The target was the small subunit of a bacterial assimilatory nitrite reductase [NAD(P)H].

Target sequence: MEALENAVSDLNVTPVWKRLCLMEEIPRLGSRVVKSSAGDLAVFRTADDEVFAVHDKCPHKGGPLSQGIVHGRSVTCPLHSWKIDLTTGQAQAPDVGCTKPFRVKVEDGLVWLALG

Starting binder sequence: GKKNISKKELEEFSKKMYEKFSKILKELGYELYGRELNKDNTLKFPYIDKKTGEKASTTISAYTYYFYKDLQ

Here is the predicted structure of the unmutated complex.
Amino acid sequence: MEALENAVSDLNVTPVWKRLCLMEEIPRLGSRVVKSSAGDLAVFRTADDEVFAVHDKCPHKGGPLSQGIVHGRSVTCPLHSWKIDLTTGQAQAPDVGCTKPFRVKVEDGLVWLALG
Amino acid sequence: GKKNISKKELEEFSKKMYEKFSKILKELGYELYGRELNKDNTLKFPYIDKKTGEKASTTISAYTYYFYKDLQ
Repeated sequence: MEALENAVSDLNVTPVWKRLCLMEEIPRLGSRVVKSSAGDLAVFRTADDEVFAVHDKCPHKGGPLSQGIVHGRSVTCPLHSWKIDLTTGQAQAPDVGCTKPFRVKVEDGLVWLALG
Repeated sequence: GKKNISKKELEEFSKKMYEKFSKILKELGYELYGRELNKDNTLKFPYIDKKTGEKASTTISAYTYYFYKDLQ
């Protein structure tokens, strides 16, 4: 049982990390749009300098989340004001739906994104 | 097809977005203090944290206007 974490990581969970930019290039309480093979992604920087990535598409009617208002670990879509949890990509109740989240990390001031 | 957005249409959209963002930002403890129409027909909405004085902004692209208009 205890060795399973290492075994699980060997085959299907090793991401390909791509270098995006310096965290300082993402405005605080804002975002940067990244074009990818998976579509347009919104990469957000929070007030506390956390970085999150989701598809730049609100689950309601496809509004551009990158142009919304960042607050805490959420973004409010500019079209119909759905609040999307950036950690999960899920709309906050009572709204229902999700946009795909992508793994990001910050190392030495650089933002890395996994598309896999 | 779609029409090019006139400056009058963009100004009306800017006013609507100002009202929407002002309400959202006020609930979050911010204050919207402007709206700017850039030469590339993007709209910038600067705001301030009322408690700390920290400034930020959000920008709406021309694509968002067409998306919004097509959904109405």

All structures and outcomes described here are computational predictions, plausible but not verified by experiment.

The first variant, Leu28Phe with Tyr47Ile, was expected to reduce affinity sharply. On the binder's first helix, Phe28 lay against target His71 just as the leucine had. On its third strand, Ile47 gave up the tyrosine's faint contact with target Leu29, and binder Thr58 lost its hydrogen bond to the backbone of target Gln67. The shorter side chain may have left the binder's sheet less well seated.

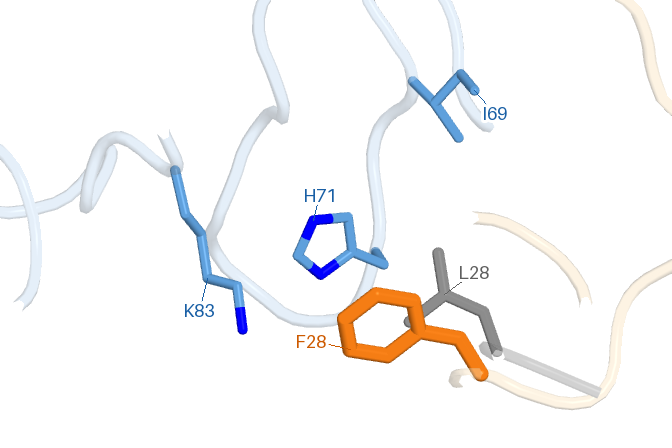
Leu28Phe beside target Ile69, His71 and Lys83, with the old side chain in gray, the new one in orange and target residues in blue. Each close-up shows one of several predicted models, with close polar atoms joined by dashes; only those that persist from model to model count as bonds in the text.

Glu11Ile, Leu25Phe, Arg35Lys and Phe67Asp together also brought a large predicted loss of affinity. Binder positions 11 and 35 made no lasting contact before or after, and Phe25 still met target Ile69. In the second helix, however, Phe67 had covered target Leu79, whereas Asp67 only grazed target Lys35 in a changed binding pose. A carboxylate is a poor partner for leucine, which may explain the move.

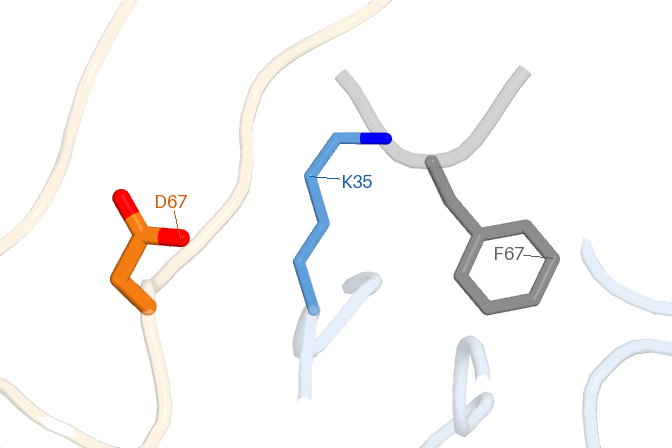
Phe67Asp and target Lys35, with the old binder superimposed on the new pose.

Combining Lys20Gln, Phe21Tyr, Leu25Arg and Ser61Gly was expected to weaken binding greatly. The model could not place this variant reliably, so its contacts are unknown. In the starting binder, Phe21 and Leu25 had leaned on target Ile69, Phe21 also on Pro78, and Lys20 and Ser61 had supplied hydrogen bonds. Adding a hydroxyl and a charge to that greasy helix face was plausibly costly.

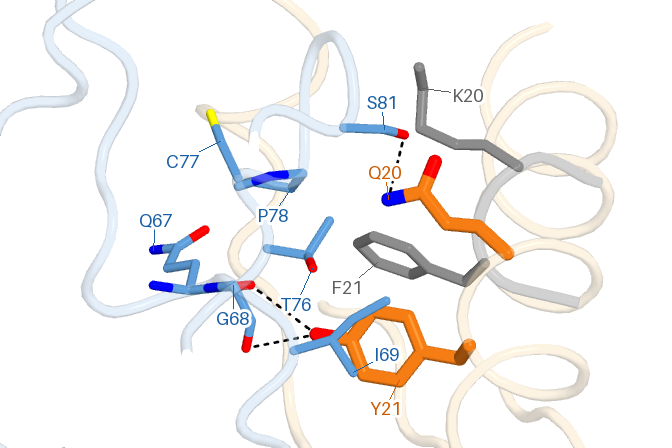
Phe21Tyr and Lys20Gln near target Ile69, Thr76, Pro78 and Ser81.

Met17Lys with Lys20Ser, both in the first helix, lowered predicted affinity. Lys17 exchanged the methionine's nonpolar contact with target Pro78 for a hydrogen bond to its backbone, while Ser20 lost the lysine's bond to the backbone of target Leu79. The new bond apparently did not repay these losses, and the starting design was retained.

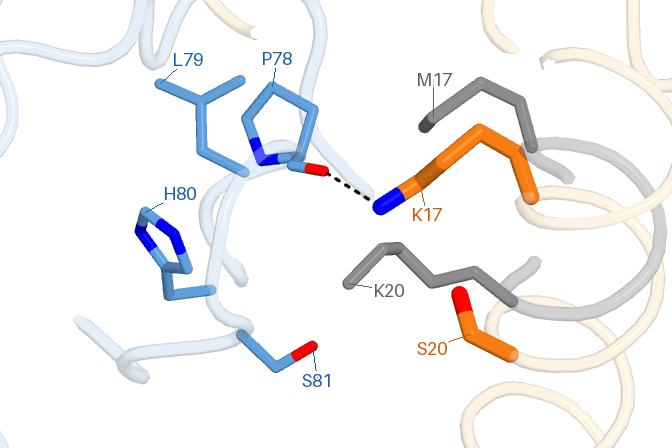
Met17Lys and Lys20Ser alongside target Pro78, Leu79, His80 and Ser81.

Ser61Leu with Tyr68Trp was expected to enhance affinity, and became the best design so far. In the loop before the binder's second helix, Leu61 kept the backbone hydrogen bond to target Gln67 and replaced the serine's side-chain bond with packing. Binder Tyr63 gained a hydrogen bond to the same glutamine. Trp68, like the tyrosine, only brushed target Leu79, so the visible gains centred on Gln67, although neither mutation was tested alone.

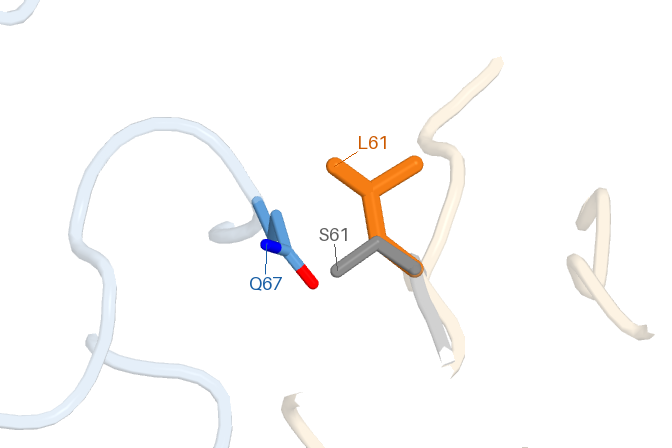
Ser61Leu next to target Gln67.

Adding Leu61Lys and Phe67Ile raised predicted affinity again, and both were carried forward. Binder Lys61 held target Gln67 as the leucine had, presumably using its aliphatic stem, and Ile67 took over the contact with target Leu79. The branched side chain may have fitted better than the ring, but the unchanged contacts did not explain the gain.

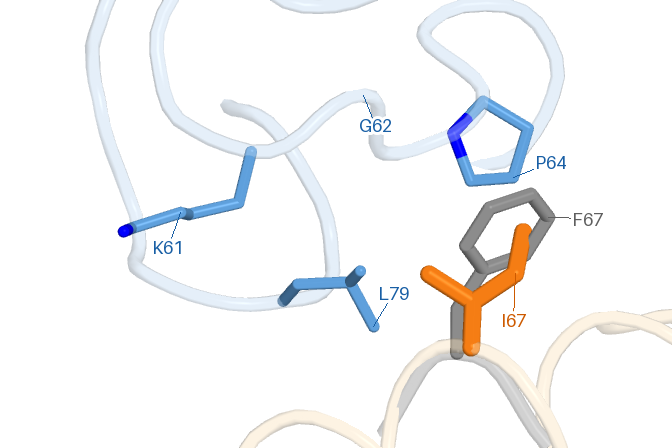
Phe67Ile among target Lys61, Gly62, Pro64 and Leu79.

Glu54Ala with Ile67Ala was expected to reduce affinity relative to that design. On the binder's fourth strand, Ala54 lost the glutamate's slight contact with target Arg28, and Ala67 scarcely reached target Leu79. A methyl group was probably too small to cover that leucine.

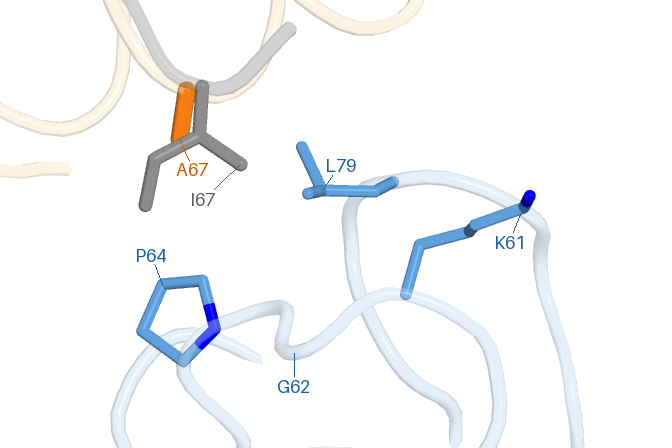
Ile67Ala with target Lys61, Gly62, Pro64 and Leu79.

Predicted affinity was essentially unchanged by Ile60Leu with Lys61Leu, which were not kept. Binder Leu60 stayed on target Pro78 but left Gln67, while Leu61 reproduced the lysine's contacts. Binder Tyr30 gained a hydrogen bond to the backbone of target Val70, and binder Thr58 slipped off target Ile69. The result suggested that position 61 did not need a positive charge.

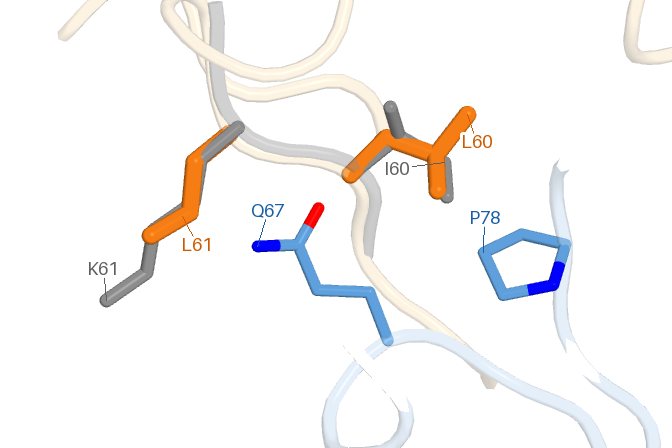
Ile60Leu and Lys61Leu beside target Gln67 and Pro78.

Tyr30Trp with Glu54Trp likewise left expected affinity about the same. On the binder's first strand, Trp30 extended the tyrosine's contact with target Leu29 to Ile69, Val70 and His71, and Trp54 settled against target Arg28. The broader contact brought no evident benefit, and neither tryptophan was retained.

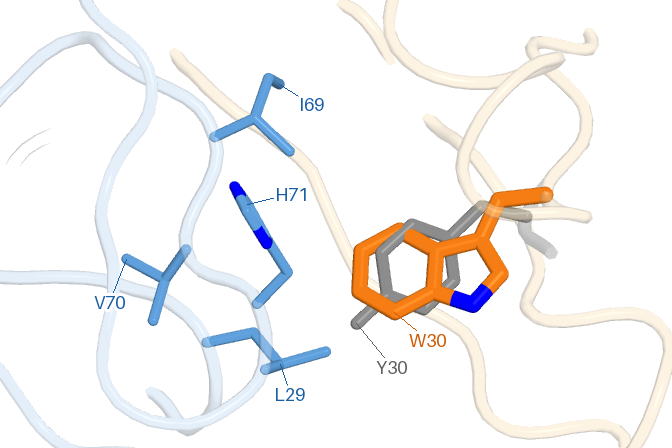
Tyr30Trp with target Leu29, Ile69, Val70 and His71.

Pairing Tyr47Phe with Ile60Leu made no appreciable difference to predicted affinity and was set aside. Binder Phe47 rested on target Leu29, which the tyrosine had only skimmed, and Leu60 preserved the contacts with target Gln67 and Pro78. Binder Lys20 gained a hydrogen bond to the Pro78 backbone, while Thr58 again left target Ile69. Both conservative swaps seemed tolerated.

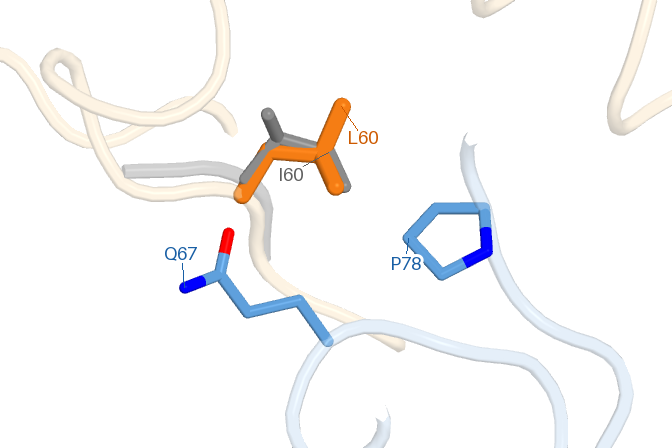
Ile60Leu near target Gln67 and Pro78.

A variant carrying Met17Val, Lys20Thr, Ile24Gln and Leu71Asp was expected to bind far more weakly. The pose shifted, taking binder residues 17 and 20 from target Pro78 to Ile69. Gln24 abandoned the isoleucine's contact with target Thr76 and hydrogen-bonded to the backbone of Val70 and Gly72. Binder Asp71 lost the leucine's hold on target Lys61 and His80. Polar groups at formerly nonpolar contacts may have driven the rearrangement.

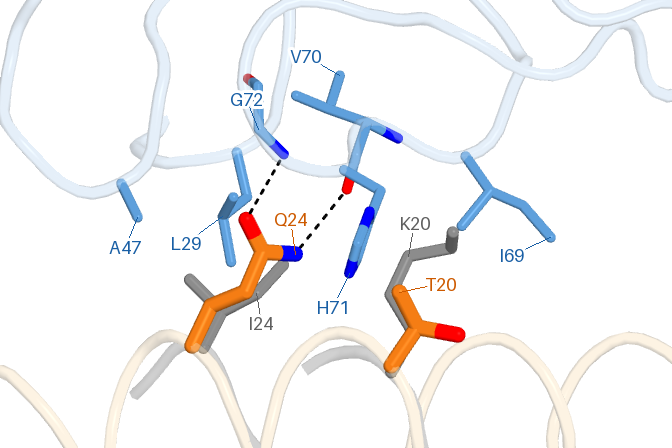
Ile24Gln and Lys20Thr near target Ile69, Val70, His71 and Gly72, with the old binder superimposed on the new pose.

Lys20Thr, Leu25Thr, Thr42Ser and Leu71Ala together were expected to enhance affinity, giving a new best design so far. Thr20 lost the hydrogen bond to the backbone of target Leu79, Thr25 only grazed target Ile69, and Ser42 remained away from the interface. Ala71 kept target Lys61 but released His80. Meanwhile binder Ile24 reached target Ser81, and binder Leu28 and Tyr30 gained contact with Ile69, Tyr30 leaving target Leu29. Smaller side chains may have let their neighbours settle closer, though no single mutation could be credited.

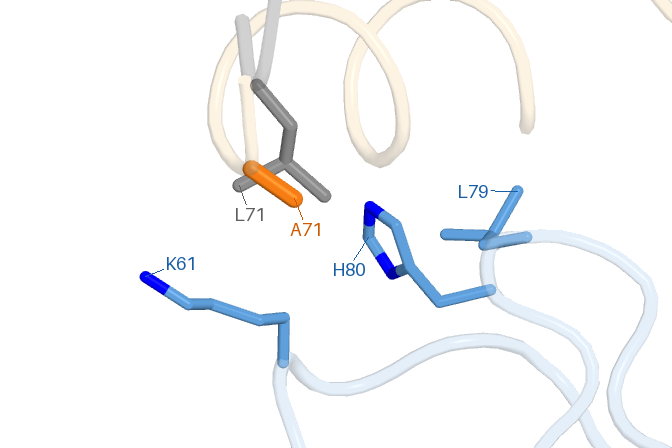
Leu71Ala beside target Lys61, Leu79 and His80.

Against this design, Tyr63Phe with Ala71Lys caused a steep fall in predicted affinity, and no dependable pose emerged. Phenylalanine lacks the hydroxyl with which binder Tyr63 had presumably bonded to target Gln67. A lysine at binder position 71 would also bring like charges together at target Lys61. Either could have been responsible.

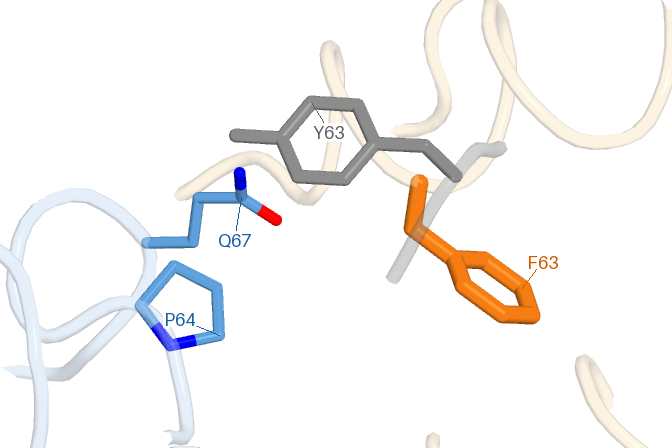
Tyr63Phe with target Pro64 and Gln67, the variant overlaid on the earlier design's pose.

Met17Ala, Phe21Pro, Leu28Ile and Ala71Val were also expected to reduce affinity greatly, and the binder's placement was again uncertain. Phe21Pro was the likeliest cause, since it removed the ring bridging target Ile69 and Pro78 and put a proline within the first helix. The other mutations could not be judged separately.

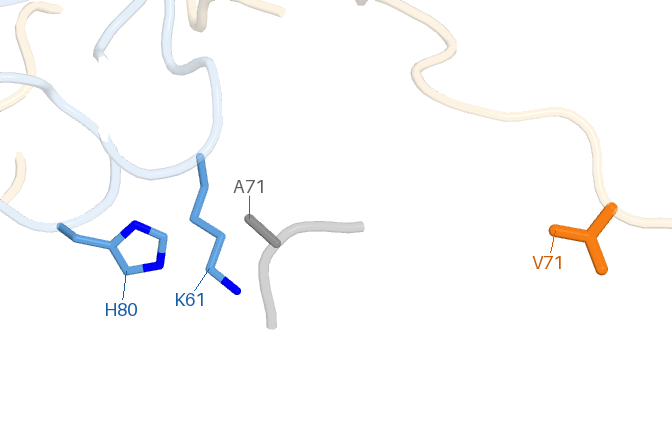
Ala71Val near target Lys61 and His80, the variant overlaid on the earlier design's pose.

With Thr20Val and Glu54Leu, expected affinity hardly moved, and neither was adopted. Binder Val20 skimmed target Pro78 and Ser81 as the threonine had. Leu54 kept the contact with target Arg28 and added Leu29 and Ala47, but extra nonpolar contact here apparently counted for little.

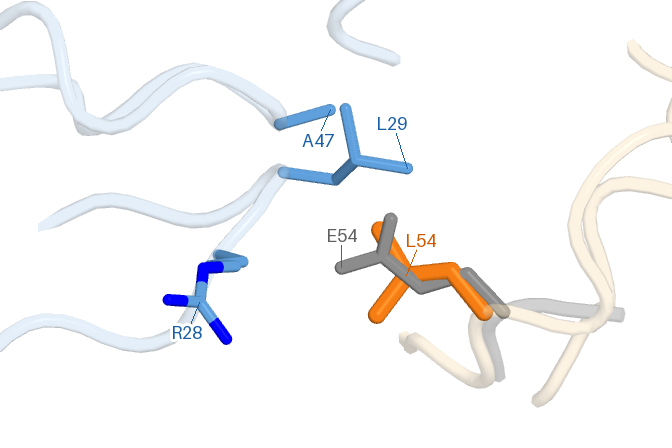
Glu54Leu with target Arg28, Leu29 and Ala47.

Thr20Ala, Leu28Val, Tyr47Ser and Tyr63Gln produced a large drop in predicted affinity. Binder Val28 still touched target His71 but no longer Ile69, and Ala20 made no lasting contact. Ser47 lost the tyrosine's hydrogen bond to the backbone of target Leu29 and its contact with Ile69. Gln63 failed to engage target Gln67, whose backbone also lost its bond to binder Thr58. The shorter side chains seemingly could not span these gaps.

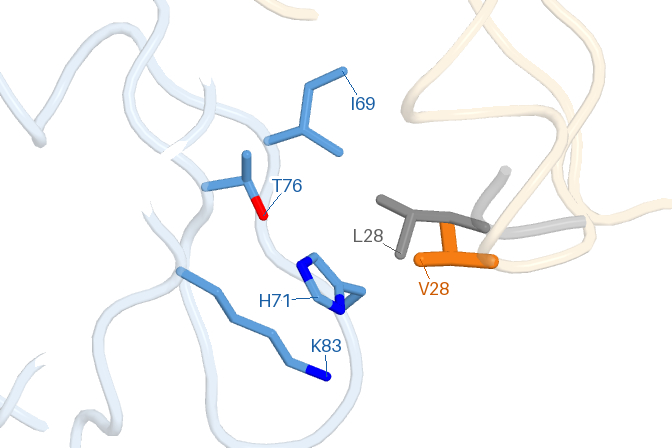
Leu28Val among target Ile69, His71, Thr76 and Lys83.

Tyr30Phe with Ala56Tyr was predicted to be roughly neutral and was not taken forward. Binder Phe30 lost target His71 and the hydrogen bond to the Val70 backbone, but kept Ile69 and picked up Leu29. Tyr56 added target Arg28 to the alanine's contact with Leu29, while binder Glu54 left Arg28 and Tyr47 lost its hydrogen bond. Gains and losses may have cancelled.

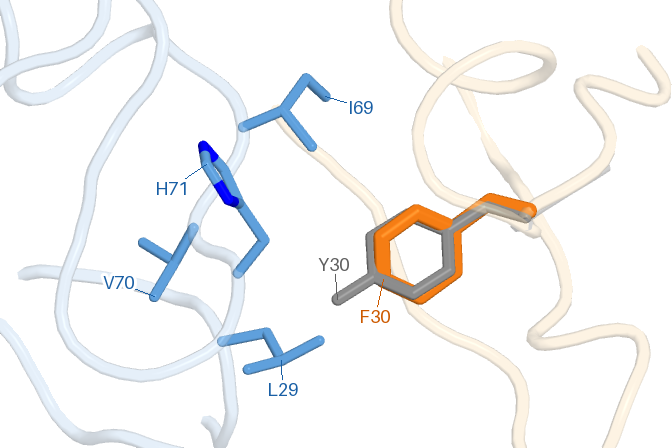
Tyr30Phe beside target Leu29, Ile69, Val70 and His71.

Leu28Tyr with Tyr47Glu was expected to reduce affinity severely, leaving no trustworthy pose. Both original binder residues had touched target Ile69, where a bulky phenol or a carboxylate might fit poorly. As in earlier variants that changed both positions, their effects could not be separated.

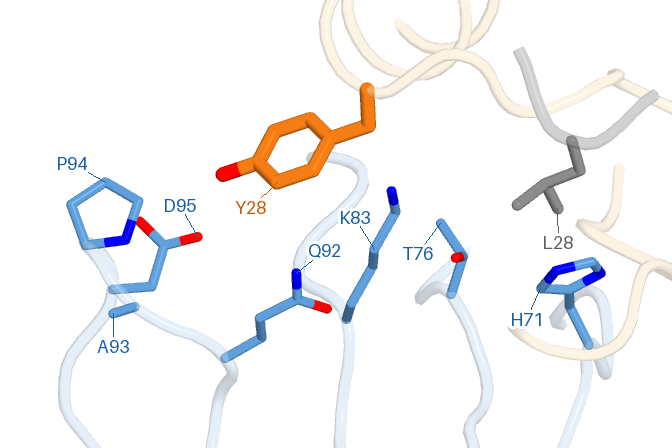
Leu28Tyr near target His71, Thr76 and Lys83, the variant overlaid on the earlier design's pose.

The best design overall therefore carried Lys20Thr, Leu25Thr, Thr42Ser, Ser61Lys, Phe67Ile, Tyr68Trp and Leu71Ala. Its interface was modelled with confidence, and it was expected to bind far more strongly than the starting design.

Final binder sequence: GKKNISKKELEEFSKKMYETFSKITKELGYELYGRELNKDNSLKFPYIDKKTGEKASTTIKAYTYYIWKDAQ

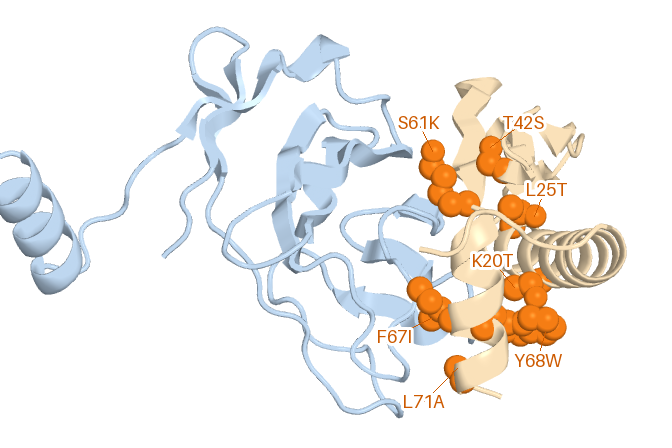
The final complex, with the target in pale blue, the binder in pale orange and side chains that differ from the start as orange spheres.

The predictions favored a binder that covered target Ile69 and its neighbours His71, Thr76 and Pro78 with nonpolar side chains, here Phe21, Ile24, Leu28 and Ile60, supported by aromatic rings at 30 and 47. At the edge of this patch, binder Glu27 formed a salt bridge with target Lys83. Target Gln67 was the polar anchor, hydrogen-bonded by binder Thr58, Tyr63, Thr64 and the backbone of residue 61, where leucine or lysine could also pack against it. Target Leu79 was best met by a substantial hydrophobe such as binder Ile67, while small residues at binder positions 20, 25 and 71 suited the best design.

The predictions disfavored variants that put charged or polar groups at the main nonpolar contacts, placed proline in the first helix, shrank binder residue 67 to alanine, or replaced Leu28, Tyr63 or the ring at 47, although each of these changes came with others. Extra bulk near target Arg28 and Leu29 was tolerated but brought no predicted gain in affinity.